# Minibinder design against an HNH endonuclease

The target is an HNH endonuclease from Enterobacteriaceae: MKQWRDDIKRFFATYFMINYETGMLEWIDGGEVKTRDDAYGNPMIRYGTRDYYLKYVIWFLHHEVQATKKIIFRDGNKRNCDPNNLLLEI

The starting binder is: MTKEEDAQRYFGKARELLAEIGDAIEAGESGRVSPADAASSVRRLPRRLLHKTQAFRSRQAQQ

Co-folded model of the target and the binder:
Amino acid sequence: MKQWRDDIKRFFATYFMINYETGMLEWIDGGEVKTRDDAYGNPMIRYGTRDYYLKYVIWFLHHEVQATKKIIFRDGNKRNCDPNNLLLEI
Amino acid sequence: MTKEEDAQRYFGKARELLAEIGDAIEAGESGRVSPADAASSVRRLPRRLLHKTQAFRSRQAQQ
């Protein structure tokens, strides 16, 4: 899997928090991080001029490393990005 | 990664974050950043540490 640039990783780690009750992202200073869907319904966040898949951002914040393989969903629901629902494909 | 390896990573990253607090204070004191910007950075750092601790506890429970 492609590594994000260090400044992108630093931004995510500095300004985002996982809400462990909702499985969504919050800004460190408060408020929900908005998401939008791709054509297939996968949630994404916008940073700068690019979109980043929510599941990979949550994985990174939760594990403090980027996912090394594709992320799949334990319950099959791609809108459920709670860290406990995210698995690496074998 | 083992639970023990994960804990050592957590301790190291937590220490790095605490050092960032000192750096933010020094930057405000020296005038390298404005007092308002320094205070904002200092205010955010405990929330970042809390989140890092929540993530750590969550990962430990998953194992």

Nothing here has been tested at the bench: all structures and effects on binding are computed predictions.

## Helix 2 and the target's strands

What happens when p.His51Ile puts a branched hydrocarbon in the binder's second helix?

Result: The variant ranks far lower, so the start remains the working design. His51 lies against target Met17 and Ile18 and hydrogen-bonds to the Ile18 backbone. Isoleucine's side chain cannot form that bond, which may be why no reliable complex is predicted.

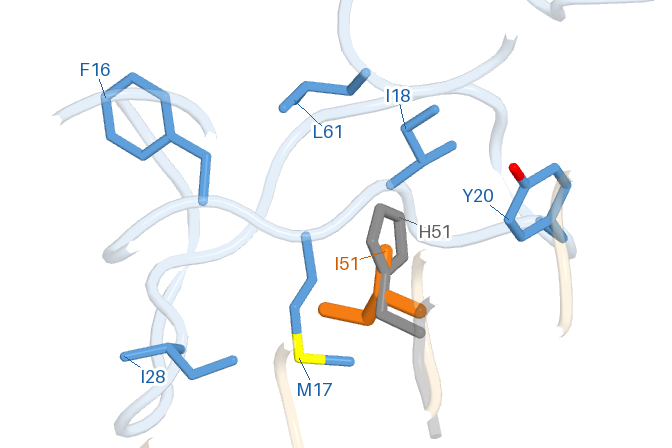
The p.His51Ile replacement is overlaid on the earlier pose, with the old side chain gray, the new orange, and target residues including Met17 and Ile18 blue. Here and below, any dashes link polar atoms that lie close in one sampled model; the discussion ignores those that don't recur across predictions.

How does helix 2 respond to p.Arg47Glu with p.Arg59Ser?

Result: The pair is predicted to impair binding severely. Arg47 touches target Met17 and Ile28, while Arg59 engages target His62 and Glu64. The variant cannot be placed confidently, perhaps because it sheds positive charge near acidic target residues.

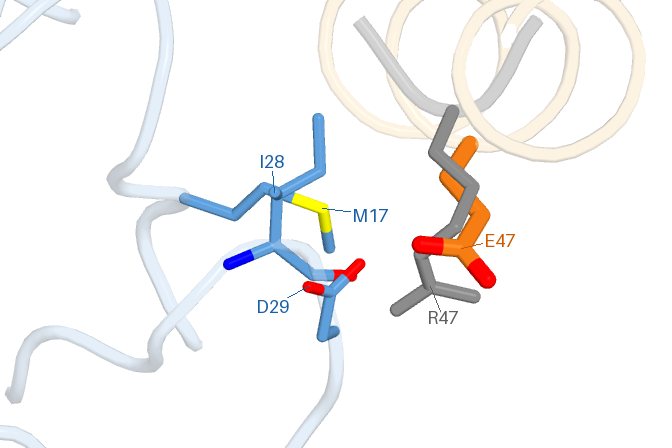
Here p.Arg47Glu appears beside target Met17, Ile28 and Asp29.

What about p.Arg47Gly, p.Arg48Tyr, p.His51Asp and p.Lys52Arg, clustered in the same helix?

Result: This set is far inferior by the score. The original residues reach target Thr14, Met17, Ile18, Ile28 and Glu64; the new contacts are uncertain. Glycine may loosen the helix and aspartate may suit the target's strand poorly, but neither effect is isolated.

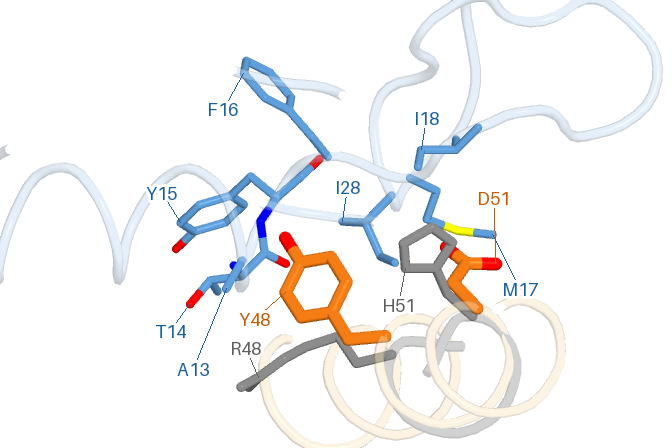
Overlaid on the earlier pose, p.Arg48Tyr and p.His51Asp appear with target Thr14, Met17 and Ile18.

## Around target Asp29 and Tyr20

How does p.Arg9Ala in helix 1 fare alongside p.Arg43Lys, p.Arg44Glu and p.Arg47Met in helix 2?

Result: The combination ranks far lower, with no dependable binding geometry. Binder Arg43 and Arg44 both form salt bridges with target Asp29, which Glu44 could repel. The side chains that bond to the target backbone from positions 9 and 47 also disappear.

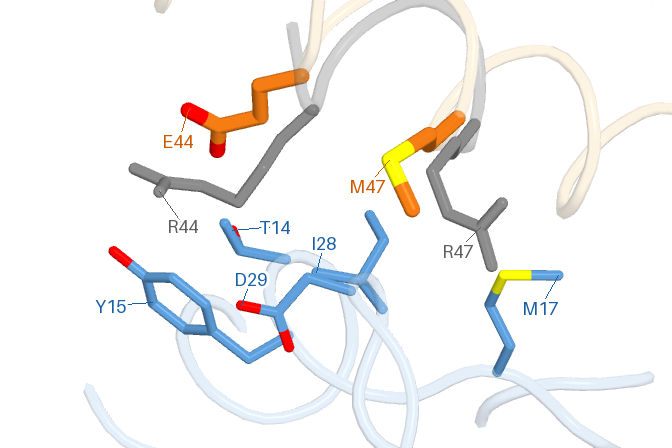
Target Met17, Ile28 and Asp29 are drawn with p.Arg44Glu and p.Arg47Met.

Does added bulk from p.Ser58Ile, late in helix 2, matter?

Result: It is predicted to be about neutral and is not kept. Isoleucine retains serine's contact with target Tyr20 and adds target His62, but binder Gln62 loses target Asn84 and binder Arg47 loses target Met17. Gains and losses may cancel.

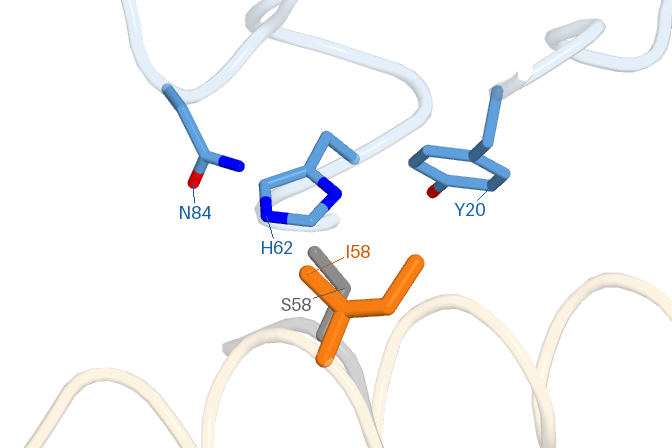
The view shows p.Ser58Ile with target Tyr20, His62 and Asn84.

What follows from reversing a charge in helix 2 with p.Arg43Glu?

Result: The variant ranks higher and becomes the working design. Position 43 gives up its salt bridge to target Asp29 and has no lasting partner, while binder Arg47 takes up a bridge to that aspartate. This new pairing may help, although binder Arg44 and Arg47 lose some packing.

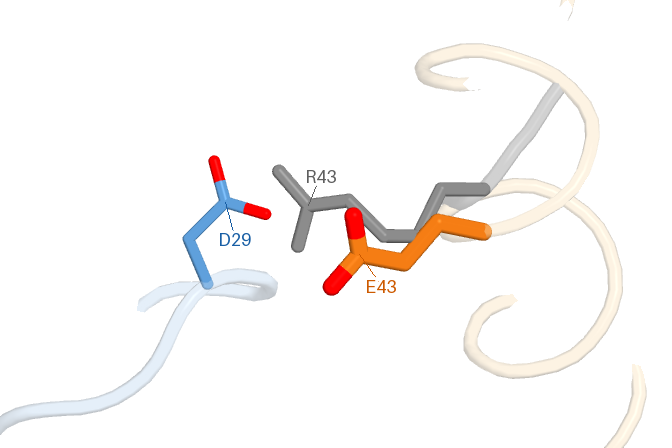
Target Asp29 is shown with p.Arg43Glu.

With Glu43 in place, how does p.His51Ile behave?

Result: It is predicted to be strongly deleterious here too. The histidine's contacts with target Met17 and Ile18 give way to an uncertain placement, suggesting that both backgrounds rely on its ring and hydrogen bond.

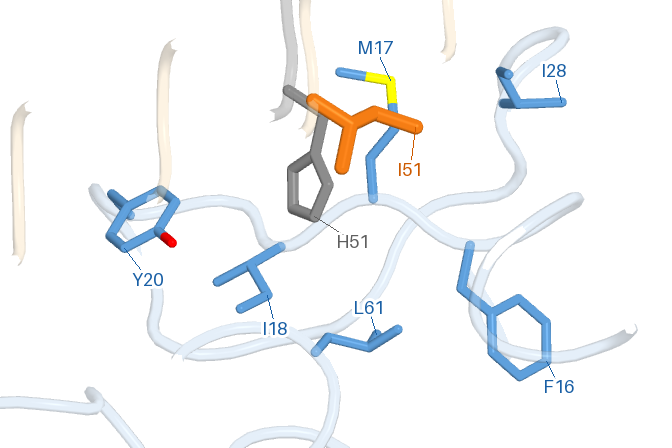
Here p.His51Ile is drawn among target Phe16, Met17, Ile18 and Tyr20.

## Across both binder helices

What do p.Arg9Phe, p.Arg44Leu, p.Arg48Ala and p.Lys52Glu do together?

Result: They rank far below the working design, and no trustworthy complex emerges. Binder Arg44 and Lys52 bridge to target Asp29 and Glu64 respectively, Arg48 meets target Ile28, and Arg9 grazes target Glu64. Removing all these positive charges while adding an acid plausibly spoils the electrostatic match.

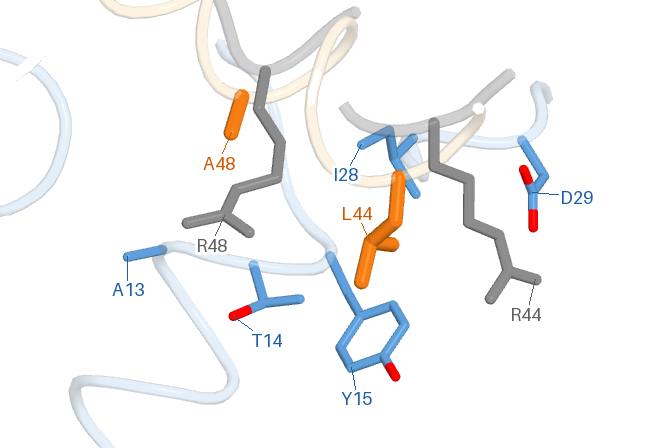
Laid over the earlier pose, p.Arg44Leu and p.Arg48Ala appear near target Thr14, Ile28 and Asp29.

What if p.Gly22Pro in helix 1 accompanies p.Glu43Arg?

Result: The variant is far inferior by the score, and its placement is unresolved. Neither original residue holds a steady target contact. Proline lacks the backbone amide hydrogen that a helix uses, so a disturbed fold is a reasonable inference.

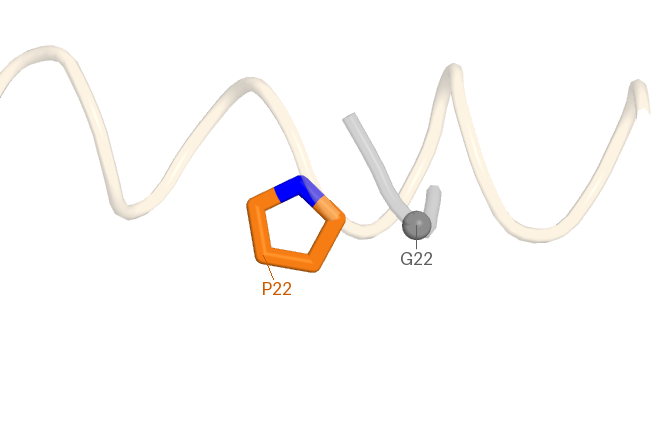
The p.Gly22Pro replacement is overlaid on the earlier pose, with no target residue close enough to draw.

How do p.Arg44Asn, p.Arg48Tyr, p.Ala55Leu and p.Arg59Glu fare along helix 2?

Result: They are predicted to impair binding greatly. The arginines contact target Asp29, Ile28, His62 and Glu64, while Ala55 only brushes the target. Glu59 might repel target Glu64 and Leu55 might crowd the interface, but there is no reliable pose to check.

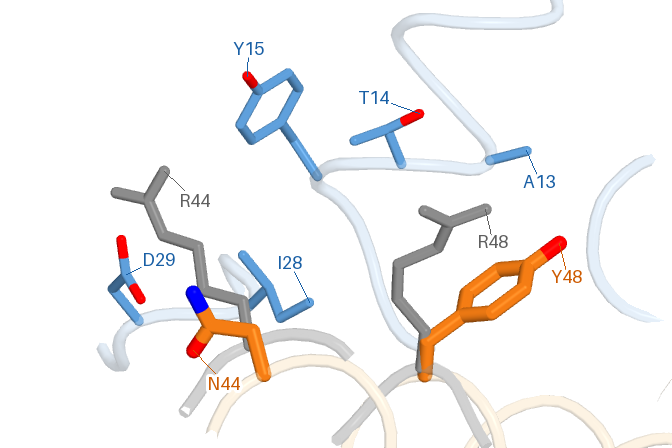
Superimposed on the earlier pose, p.Arg48Tyr and p.Arg44Asn are shown with target Thr14, Ile28 and Asp29.

Does removing a charge from helix 1 with p.Glu20Gln make a difference?

Result: The rank is essentially unchanged, and the working design stands. Neither the acid nor the amide keeps contact with the target.

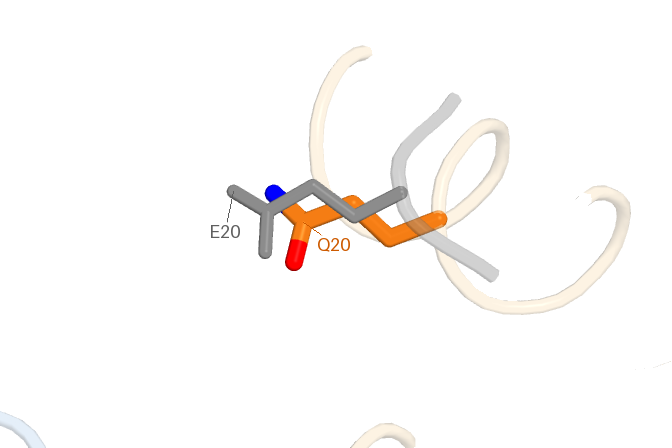
The view shows p.Glu20Gln, with no target residue within drawing distance.

What comes of p.Ala36Glu, p.Glu43Arg, p.Phe56Leu and p.Ser58Ala, all in helix 2?

Result: This round is about level by the score and is not carried forward. Of these positions only 58 steadily touches the target, at Tyr20, before and after. Binder Arg44 and Arg47 lose their bridges to target Asp29, possibly offset by new hydrogen bonds to target Tyr15 and His63.

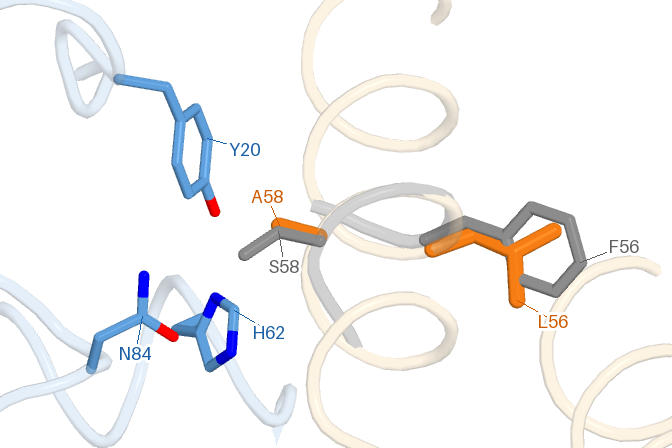
Target Tyr20, His62 and Asn84 accompany p.Ser58Ala and p.Phe56Leu.

## The target loops bearing Ile28 and Glu64

What happens when p.Lys13Gln in helix 1 joins p.Ala36Glu, p.Glu43Arg and p.Arg44Val?

Result: The set is predicted to improve binding and becomes the working design. Gln13 hydrogen-bonds to target Glu64, where lysine had no steady partner, and binder Arg9 gains a salt bridge there. Val44 rests against nonpolar target Ile28 in place of arginine's bridge to target Asp29, whose backbone now bonds to binder Arg43. Glu36 makes no steady contact. The replacements at 36 and 43 also appear in the previous, neutral round, which points toward Gln13 or Val44 without isolating either.

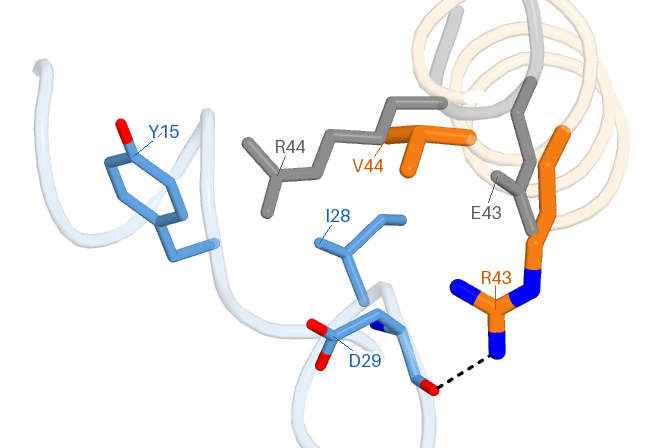
Here p.Arg44Val and p.Glu43Arg appear with target Tyr15, Ile28 and Asp29.

What does p.Gln13Glu, an exchange of amide for acid, do in helix 1?

Result: It ranks lower, so Gln13 stays. The hydrogen bond to target Glu64 gives way to two neighbouring negative charges, and binder Arg9 loses its packing there. Since the side chains are similar in shape, repulsion is the likely cause.

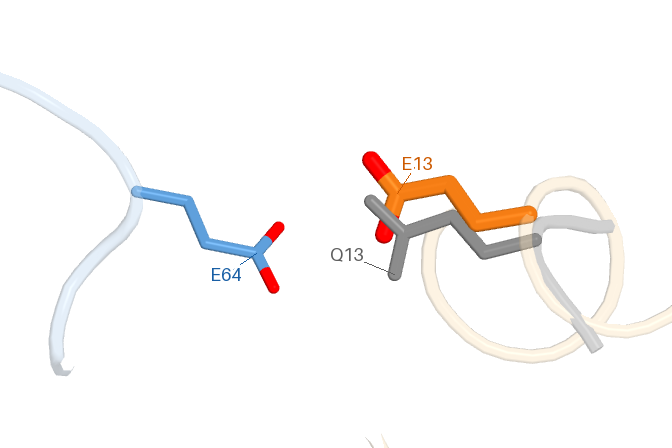
Target Glu64 is drawn beside p.Gln13Glu.

How do the aromatic rings of p.Arg48His and p.Arg59Tyr suit helix 2?

Result: The pair is predicted to be strongly deleterious. His48 keeps the bond to the target Thr14 backbone and adds packing. Tyr59, however, only skims target His62 and His63, losing arginine's backbone bond and its salt bridge to target Glu64. Position 59 therefore seems the likelier cause.

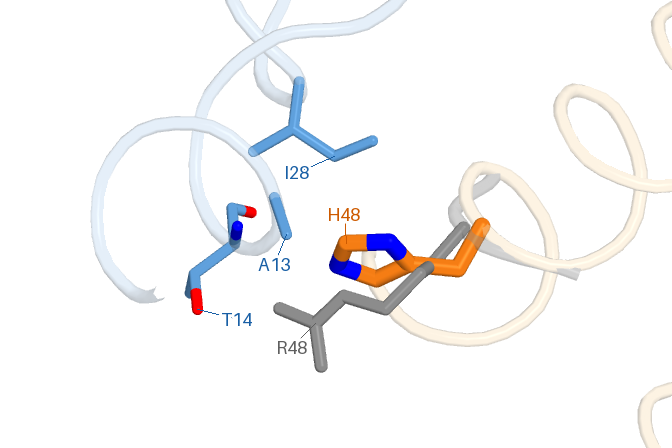
The view shows p.Arg48His with target Ala13, Thr14 and Ile28.

## The binder's framework and the interface rim

What is the effect of p.Glu20Gln in helix 1 together with p.Pro46Ala in helix 2?

Result: The variant is superior by the score and becomes the working design. Neither position steadily contacts the target before or after, but binder Arg47 gains a bond to the target Trp27 backbone. Because p.Glu20Gln alone is about neutral on an earlier background, a more regular helix without proline is the plausible explanation.

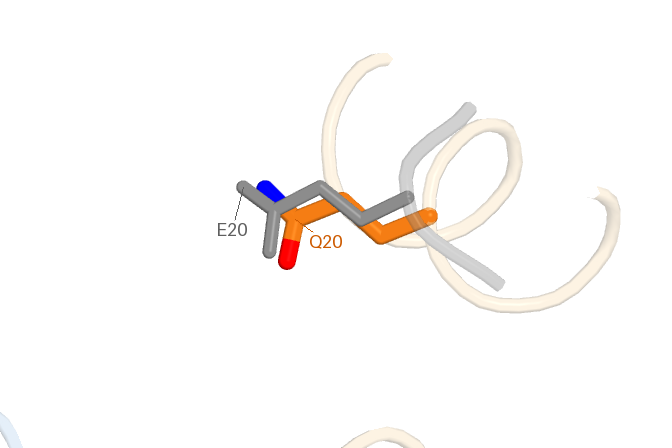
Here p.Glu20Gln is shown, with no target residue near enough to include.

How does p.Val33Glu in the binder's loop combine with p.Glu36Ala, p.Val44Arg and p.Ser58Ala?

Result: The combination ranks lower and is set aside. Arg44 still touches target Ile28 and adds a bridge to target Asp29, Ala58 retains target Tyr20, and positions 33 and 36 remain unengaged. Binder Arg47 loses its bond to target Trp27, but the contacts do not clearly explain the drop.

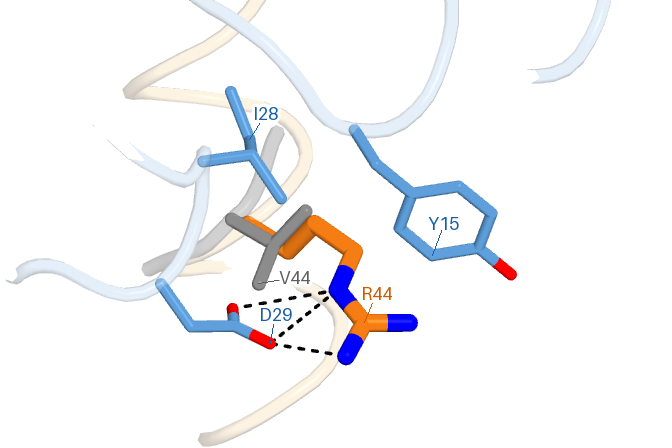
Target Tyr15, Ile28 and Asp29 are drawn with p.Val44Arg.

What about p.Arg9Phe in helix 1 paired with p.Ser58Gln in helix 2?

Result: They are predicted to impair binding and are not kept. Gln58 retains target Tyr20 and adds a hydrogen bond to target Asn84. Phe9 still touches target Glu64 but cannot pair with its charge, and binder Arg59 loses its bridge there too. Those losses may outweigh the new bond.

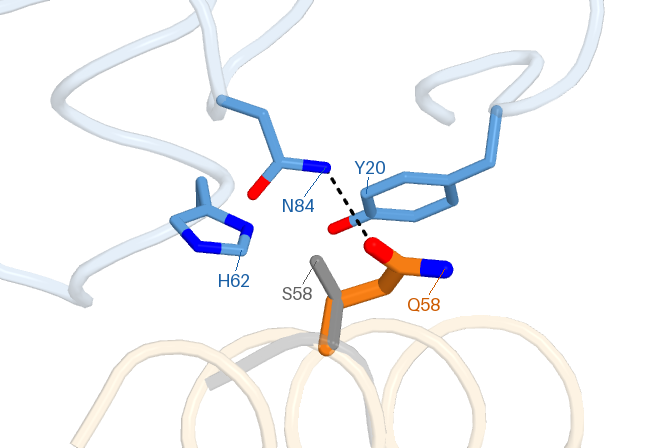
The view shows p.Ser58Gln with target Tyr20, His62 and Asn84.

## The whole interface

The best design ranks far higher than the start and has a confidently predicted interface. It carries p.Lys13Gln, p.Glu20Gln, p.Ala36Glu, p.Arg44Val and p.Pro46Ala, with position 43 back at arginine.

Its sequence is: MTKEEDAQRYFGQARELLAQIGDAIEAGESGRVSPEDAASSVRVLARRLLHKTQAFRSRQAQQ

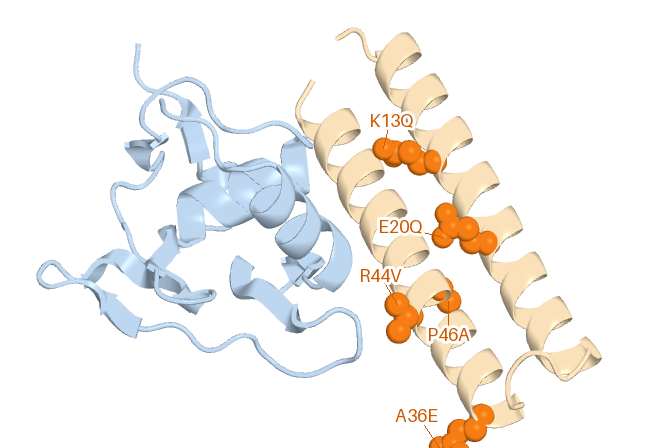
The final complex shows the target in pale blue and the binder in pale orange, with side chains that differ from the start as orange spheres.

The predictions favor a binder that combines packing with hydrogen bonds to the target's backbone. Histidine at 51, facing target Met17 and Ile18, has the clearest support. Arginines at 47 and 59 bond to the target backbone around Ile28 and at His62, though they are only ever replaced in combinations. Around target Glu64, the preference is for positive or neutral hydrogen-bond donors: binder Arg9, Gln13, Lys52 and Arg59.

A small nonpolar side chain at binder position 44 appears to suit target Ile28, while position 58 tolerates several side chains beside target Tyr20. Salt bridges to target Asp29 seem optional. The predictions disfavor isoleucine at 51, acids facing target Glu64, stripping away several interface arginines at once and, by inference, proline within either helix.